Student: The target is the cyclodehydratase domain-containing protein for bacteriocin biosynthesis from Rhodococcus kroppenstedtii, possibly just one domain of it: MLVVGRGPLADAVCASLRRGAAVDHRIAYPRPLPTDLAAVVLTDSVVTPPDVVRHLMHDGIPHLPVRCRDGVGVVGPFVVPGRTACLHCVELTRCDLDREWPFLAAQLGGHAASASPTTLTATAAFAVGRVHDFLGDRLPFSQRTTHTRPSPLEMGHSQEIDTAAGTVRRRRWRRHPVCPCSGHAPA

The starting design is a 66-residue minibinder: SDEELYRLLRRVLRRYLEEREASGGGISTEYFKEILRLFYDFNPDIYREALREFGLEDEFSIEALR

Predicted starting complex, target first:
Amino acid sequence: MLVVGRGPLADAVCASLRRGAAVDHRIAYPRPLPTDLAAVVLTDSVVTPPDVVRHLMHDGIPHLPVRCRDGVGVVGPFVVPGRTACLHCVELTRCDLDREWPFLAAQLGGHAASASPTTLTATAAFAVGRVHDFLGDRLPFSQRTTHTRPSPLEMGHSQEIDTAAGTVRRRRWRRHPVCPCSGHAPA
Amino acid sequence: SDEELYRLLRRVLRRYLEEREASGGGISTEYFKEILRLFYDFNPDIYREALREFGLEDEFSIEALR
């Protein structure tokens, strides 16, 4: 597993993942990527850099964004290249939707709330759960927990966590018509 | 399509200018640059044309996005 990013969220994800797997943690996206990656967890960026998304999509590497948007922890979607919406689709969809503009305005105005430490901890736990759901068939038996086989359709959902509000929301993402991935097979 | 990408970028630029006006010009551009890098990556020509239309090509040049 590779975890990319710096800060409390990245640290929490690494700490939780290391209980069950070897974790390679890098502050910046490494080039070249380590060999034999099962997946990459992307933290600390509200928008994943386009060249990072292209590289992961081109190489067919599963990846999971874990981030904070205006005080809310966001896990996913878990991108499976060729099967789910990509991270470009997610950002284009957010730009399309009028209901997203209050969150965008908060980010632009510098008024976006930081997630509480409790929300960050919960977000990291949900992220580890998604990673384990994806890797379930690939984990050594000593690292497996009791769980049901993950649905392939559930990978294209994100989870939005706000412990102050006591909510966890699920959101389905579809491929966006202007995204290059919508008209092409994945690499 | 290129037309859909252009329309979307114009919406994003218009909303940026609206937020800048409302805040008196004291806004952070870090998040906005992340969004703009996405559009530039998709089609640099459409990017330049839209930013020129809004008078933002110099402020958000390719160098400024780094």

Where do they meet?

Tutor: Every structure and outcome here is computed, and no affinity is measured. The binder's first helix lies against target L92, C95, D96, W101 and V178. Its second helix covers target V47, P50, H88 and L92, with binder D41 forming a salt bridge to target R54. The loop between the helices touches target L108.

Student: What is the verdict on R11K, E34Y and L38I together?

Tutor: Beneficial, by prediction. In the first helix, K11 keeps the arginine's hydrogen bond to the target D96 backbone and its salt bridge to D98, but loses the one to D96. In the second helix, Y34 gives up a hydrogen bond to the target V47 backbone and packs against V47, P49 and P50. I38 touches target H88 and L92 as leucine does. An aromatic ring plausibly suits the proline patch, though no single mutation can take the credit. All three carry forward into the best design so far.

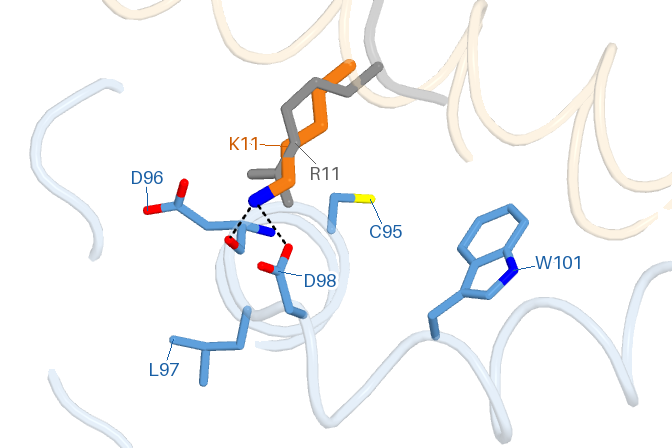
R11K beside target D96 and D98, with the old side chain gray, the new one orange and target residues blue. Each close-up shows one of several predicted models, with close polar atoms joined by dashes; only those that persist from model to model count as bonds in the text.

Student: My colleague thinks R15L binds more poorly than the best design so far. Is that true?

Tutor: Yes, the prediction is far poorer. Binder R15, in the first helix, lies against target W101, whereas the leucine mutant cannot be placed reliably on the target. I infer that arginine's reach or charge matters beside this aromatic and acidic surface. We keep R15.

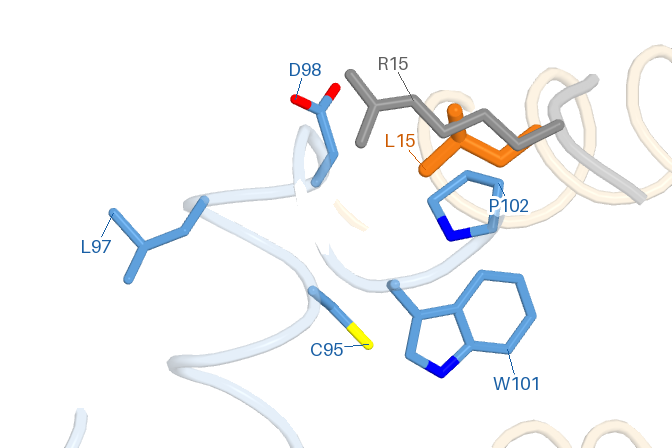
R15L near target D98, W101 and P102.

Student: Hypothetically, how would the binder fare with R15A, S28N and Y34F?

Tutor: Worse, as modelled. A15 touches target R99 in place of W101. In the loop, N28 rests on target A106 and lacks serine's backbone hydrogen bond to L108. F34 keeps target P49 and P50 but loses V47. Binder F32 picks up target P102 and F103, yet the mutant still falls behind. Losing the arginine may contribute, but the three effects cannot be separated, and none is kept.

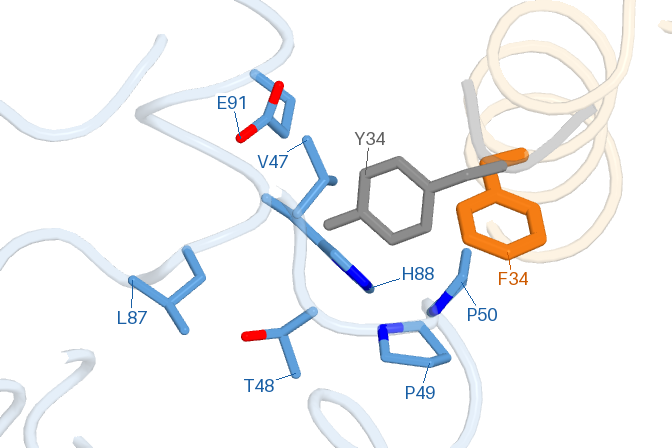
Y34F near target V47, P49, P50 and E91.

Student: What do S1E and F32Y do to affinity?

Tutor: They lower the predicted affinity. At the N-terminus, S1 grazes target V178, and E1 only brushes P177 and V178. In the second helix, F32 sits against target L108, while Y32 finds no lasting partner. The added hydroxyl may suit that nonpolar contact poorly, although the glutamate could also be responsible. Both are dropped.

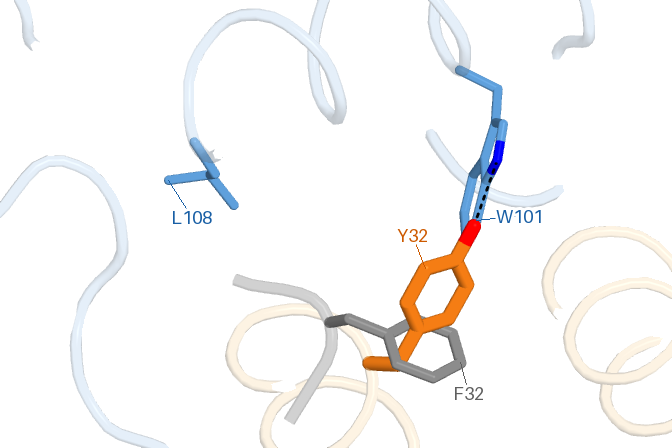
F32Y near target W101 and L108.

Student: And the verdict on K11L?

Tutor: Detrimental, in the prediction. Binder K11 bonds to the target D96 backbone and pairs with D98. Leucine can do neither and merely skims C95, D96 and D98. In this pose the acidic patch seems to prefer a positive partner, so lysine stays.

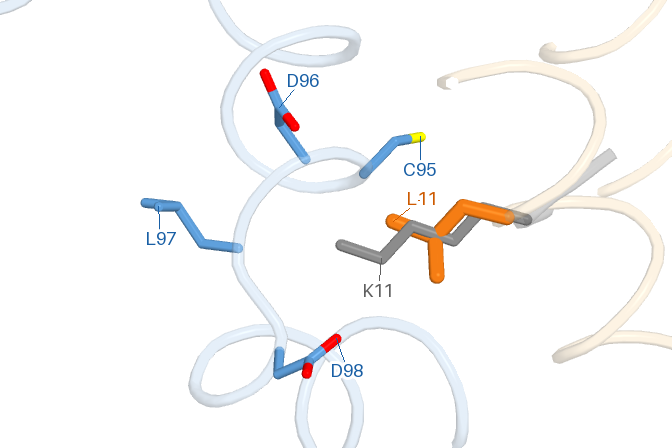
K11L beside target C95, D96 and D98.

Student: Is my colleague right that R7H weakens binding?

Tutor: No, predicted binding is comparable. Binder R7, in the first helix, hardly reaches target D96, and H7 makes no regular contact. There is apparently little to lose at this edge, and the best design so far is unchanged.

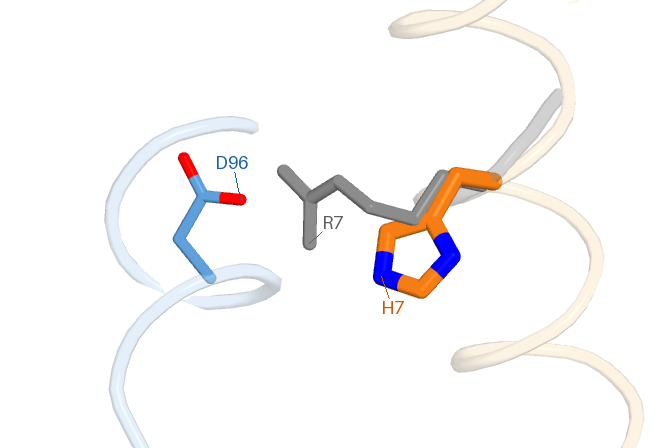
R7H near target D96.

Student: Would L5I leave the binder better or worse?

Tutor: Worse, according to the model. Both side chains pack from the first helix onto target V178, so the contacts do not explain the drop. Isoleucine branches closer to the backbone, which might alter the fit or make the helix less favorable. Leucine stays.

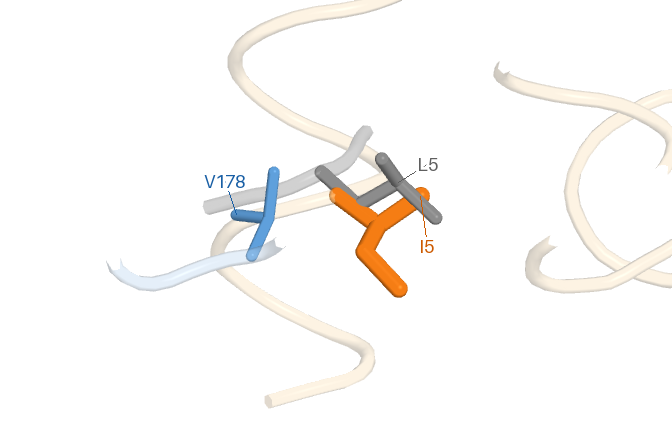
L5I beside target V178.

Student: What does combining E4R and F39L do?

Tutor: It raises the computed affinity. Binder E4 only brushes the target's P177–V178 loop, whereas R4 packs against P177. In the second helix, L39 keeps phenylalanine's contact with target L92. Elsewhere, binder Y34 gains a hydrogen bond to the target T48 backbone, F32 meets W101, and L8 and V12 lose C95. Arginine's longer chain and leucine's smaller bulk could each help the helices settle, but neither is tried alone. Both join the best design so far.

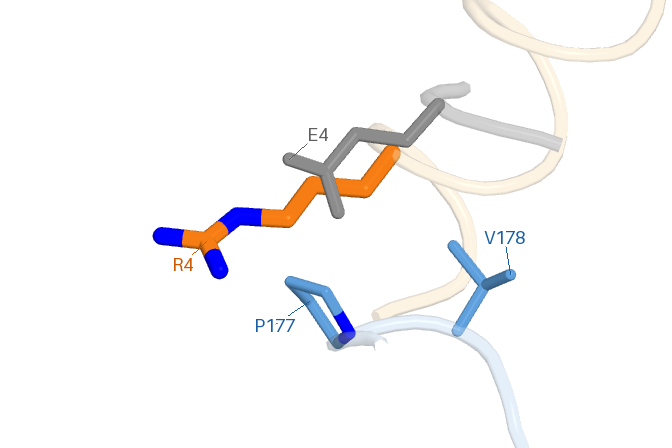
E4R beside target P177 and V178.

Student: What is the verdict on I35E?

Tutor: It is predicted to be beneficial. Binder I35, in the second helix, touches target E91 and C95, while E35 keeps only C95, and the pose shifts. Binder S1 now makes a backbone hydrogen bond with target P177. R15 gives up a salt bridge to target D98 and bonds to the R99 backbone, despite the nearby like charge. K11 loses its hold on target D96.

The glutamate's own contacts do not explain the gain. Perhaps its charge disfavors sitting beside target E91 and encourages the new arrangement. E35 carries forward.

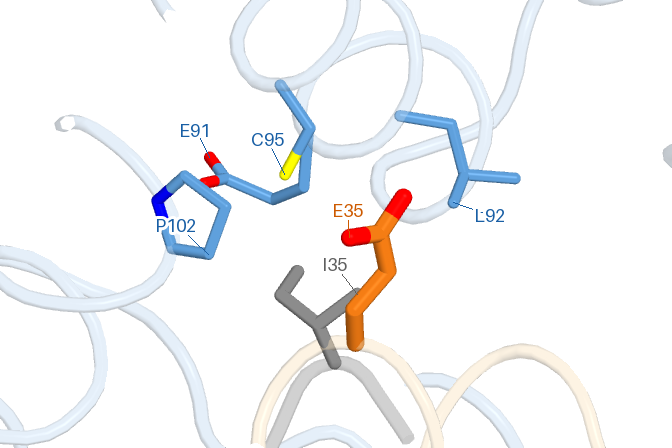
I35E near target E91, L92 and C95.

Student: My colleague expects F42Y to bind more poorly than the best design so far. Do you agree?

Tutor: Yes, and the predicted loss is large. Binder F42, in the second helix, nestles among target L92, V178, C179 and P180. With tyrosine, no dependable binding arrangement emerges. The only addition is a hydroxyl, so I infer that this largely nonpolar pocket lacks room or a partner for it. F42 stays.

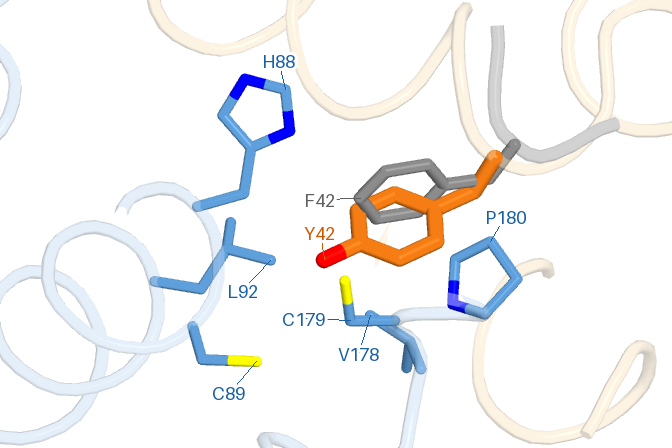
F42Y laid onto the earlier design's pose, near target L92, V178, C179 and P180.

Student: Suppose we make E19K, F32L and E35I. Better or worse?

Tutor: Much worse, by prediction. In the first helix, E19 only grazes target F103, while K19 packs on it and forms a salt bridge with E100. L32 keeps phenylalanine's contact with target F103 and adds a backbone hydrogen bond to P102. I35 still touches target C95. However, the bonds from binder S1 to target P177 and from binder R15 to target R99 disappear, as does binder Y31's contact with F103.

New bonds evidently need not improve a design. Undoing I35E may contribute, though the blame cannot be assigned. None of these is kept.

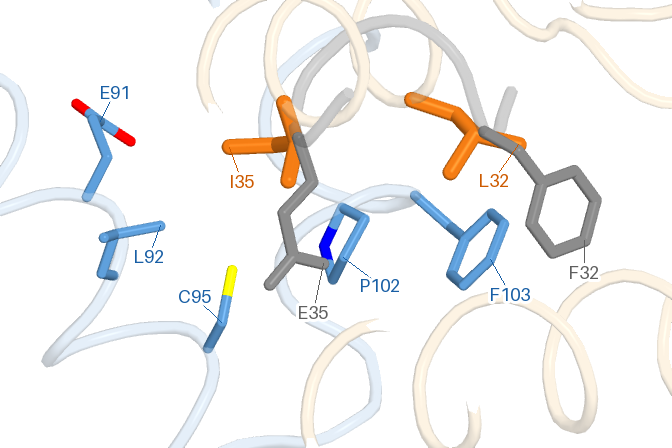
E35I and F32L near target C95, P102 and F103.

Student: What do R15A, F32L and E35I do to affinity?

Tutor: They lower it sharply in the model. A15 still touches target R99 and F103, but lacks arginine's hydrogen bond to the R99 backbone and salt bridge to E100. L32 loses target F103, I35 returns to E91 alongside C95, and the pose moves. Binder E18 gains a salt bridge to target R99, apparently without compensating. Since the previous mutant shares F32L and E35I, I cannot blame alanine alone. We discard all three.

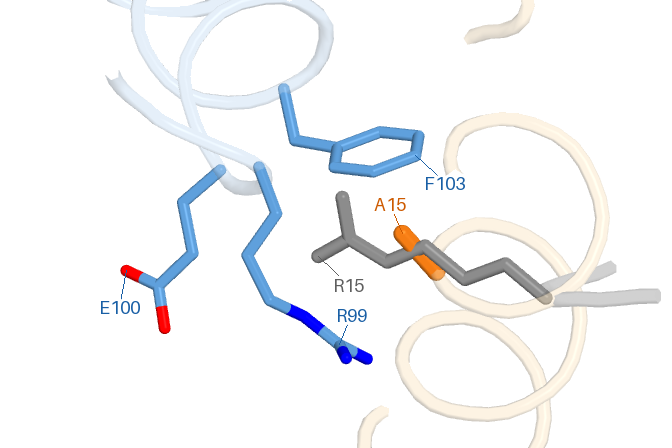
R15A beside target R99, E100 and F103.

Student: Your verdict on L5K?

Tutor: Strongly detrimental, as computed. Binder L5 rests on target V178, and the lysine mutant has no trustworthy placement. A charge probably makes a poor neighbor for that valine. Given L5I, shape seems to matter as well as hydrophobicity, and we retain leucine.

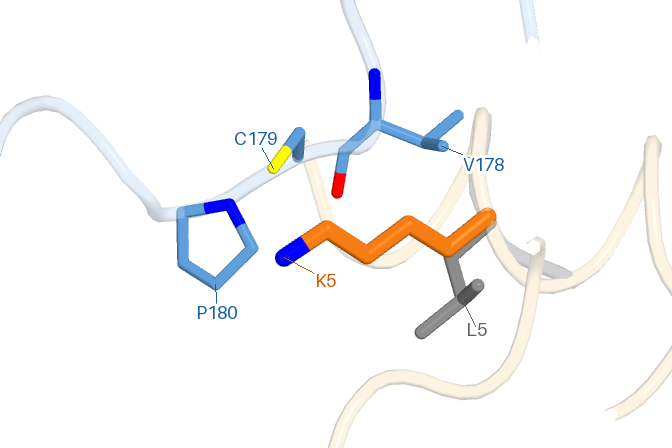
L5K laid onto the earlier design's pose, near target V178, C179 and P180.

Student: Is my colleague correct that L5A, V12L and R14D together bind more poorly?

Tutor: Yes, far more poorly in the prediction, which leaves the binding position uncertain. Alanine shortens the side chain that meets target V178. Binder V12 and R14, also in the first helix, have no consistent target partners, so their mutations might act through the binder's own fold or charge. L5A is a reasonable suspect, but it is not isolated. None carries forward.

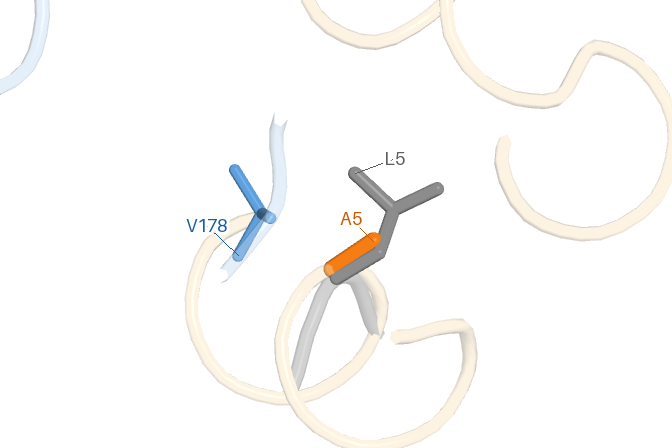
L5A laid onto the earlier design's pose, beside target V178.

Student: Would R4K help or hurt?

Tutor: Neither, as modelled. Binder R4 packs on target P177, whereas K4 only skims P177 and V178, and binder S1 loses its backbone bond to P177. Those contacts therefore seem dispensable when a long, positive side chain remains here. We keep R4.

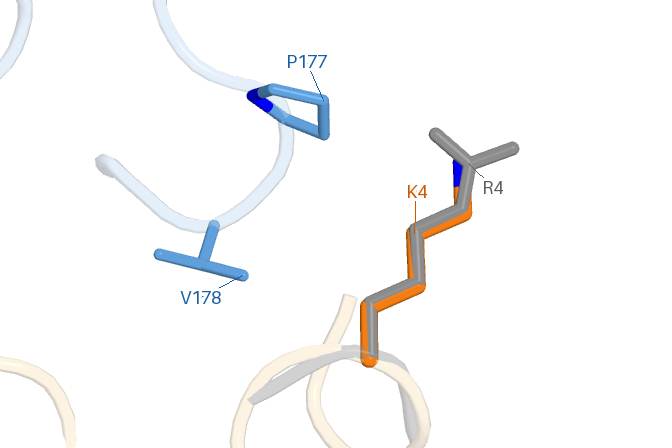
R4K beside target P177 and V178.

Student: What do V12L and R15A do together?

Tutor: They greatly lower predicted affinity, and no reliable complex results. Alanine removes the side chain that engages target R99, E100 and F103. V12 has no stable target contact, but a larger leucine could disturb packing within the binder. Other mutants carrying A15 do find a position on the target, so V12L may share the blame. Neither is kept.

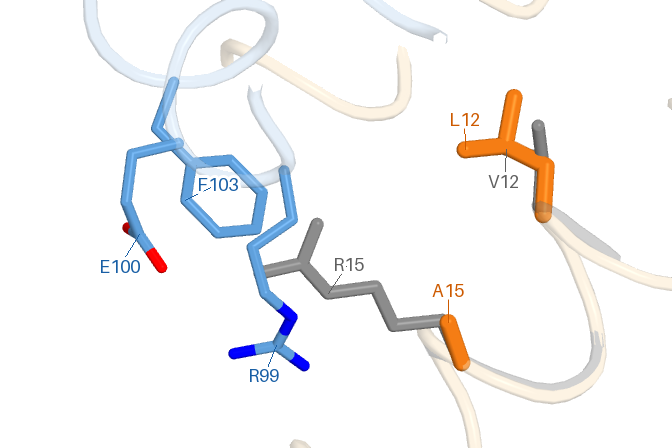
R15A and V12L laid onto the earlier design's pose, near target R99, E100 and F103.

Student: Which design is best overall?

Tutor: The one carrying E4R, R11K, E34Y, I35E, L38I and F39L. It is predicted to bind far better than the start, with a confidently modelled interface: SDERLYRLLRKVLRRYLEEREASGGGISTEYFKYELRILYDFNPDIYREALREFGLEDEFSIEALR

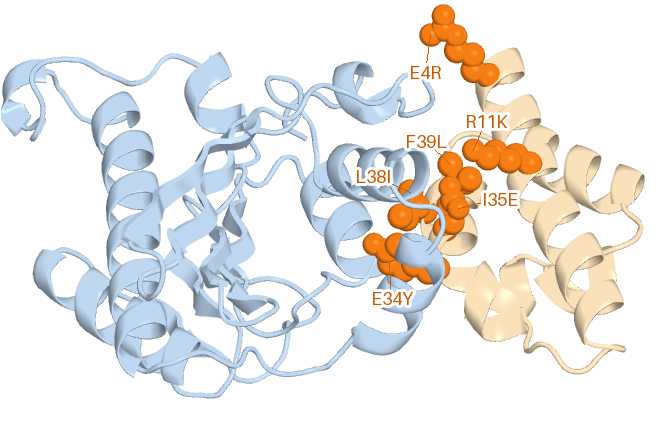
The whole final complex, with the target pale blue, the binder pale orange and side chains that differ from the start as orange spheres.

Student: So what does this target want from a binder?

Tutor: The predictions favor a nonpolar center with polar contacts around it. Binder F42 fills the pocket at target L92, V178, C179 and P180, L5 and L8 cover V178, and I38 and L39 meet L92. Binder Y31 and F32 lie against target F103, while Y34 spans V47, P50, A105 and A106 and hydrogen bonds to E91. Binder R15 reaches target E100 and the R99 backbone, and D41 pairs with target R54. Glutamate is favored over isoleucine at binder position 35, and position 4 accepts arginine or lysine.

The clearest things to avoid are a hydroxyl on F42, lysine or isoleucine in place of L5, and leucine in place of R15, or of K11 in the earlier pose. Mutants that replace F32, enlarge V12 or shorten R15 to alanine also fare poorly in the predictions, though always alongside other mutations.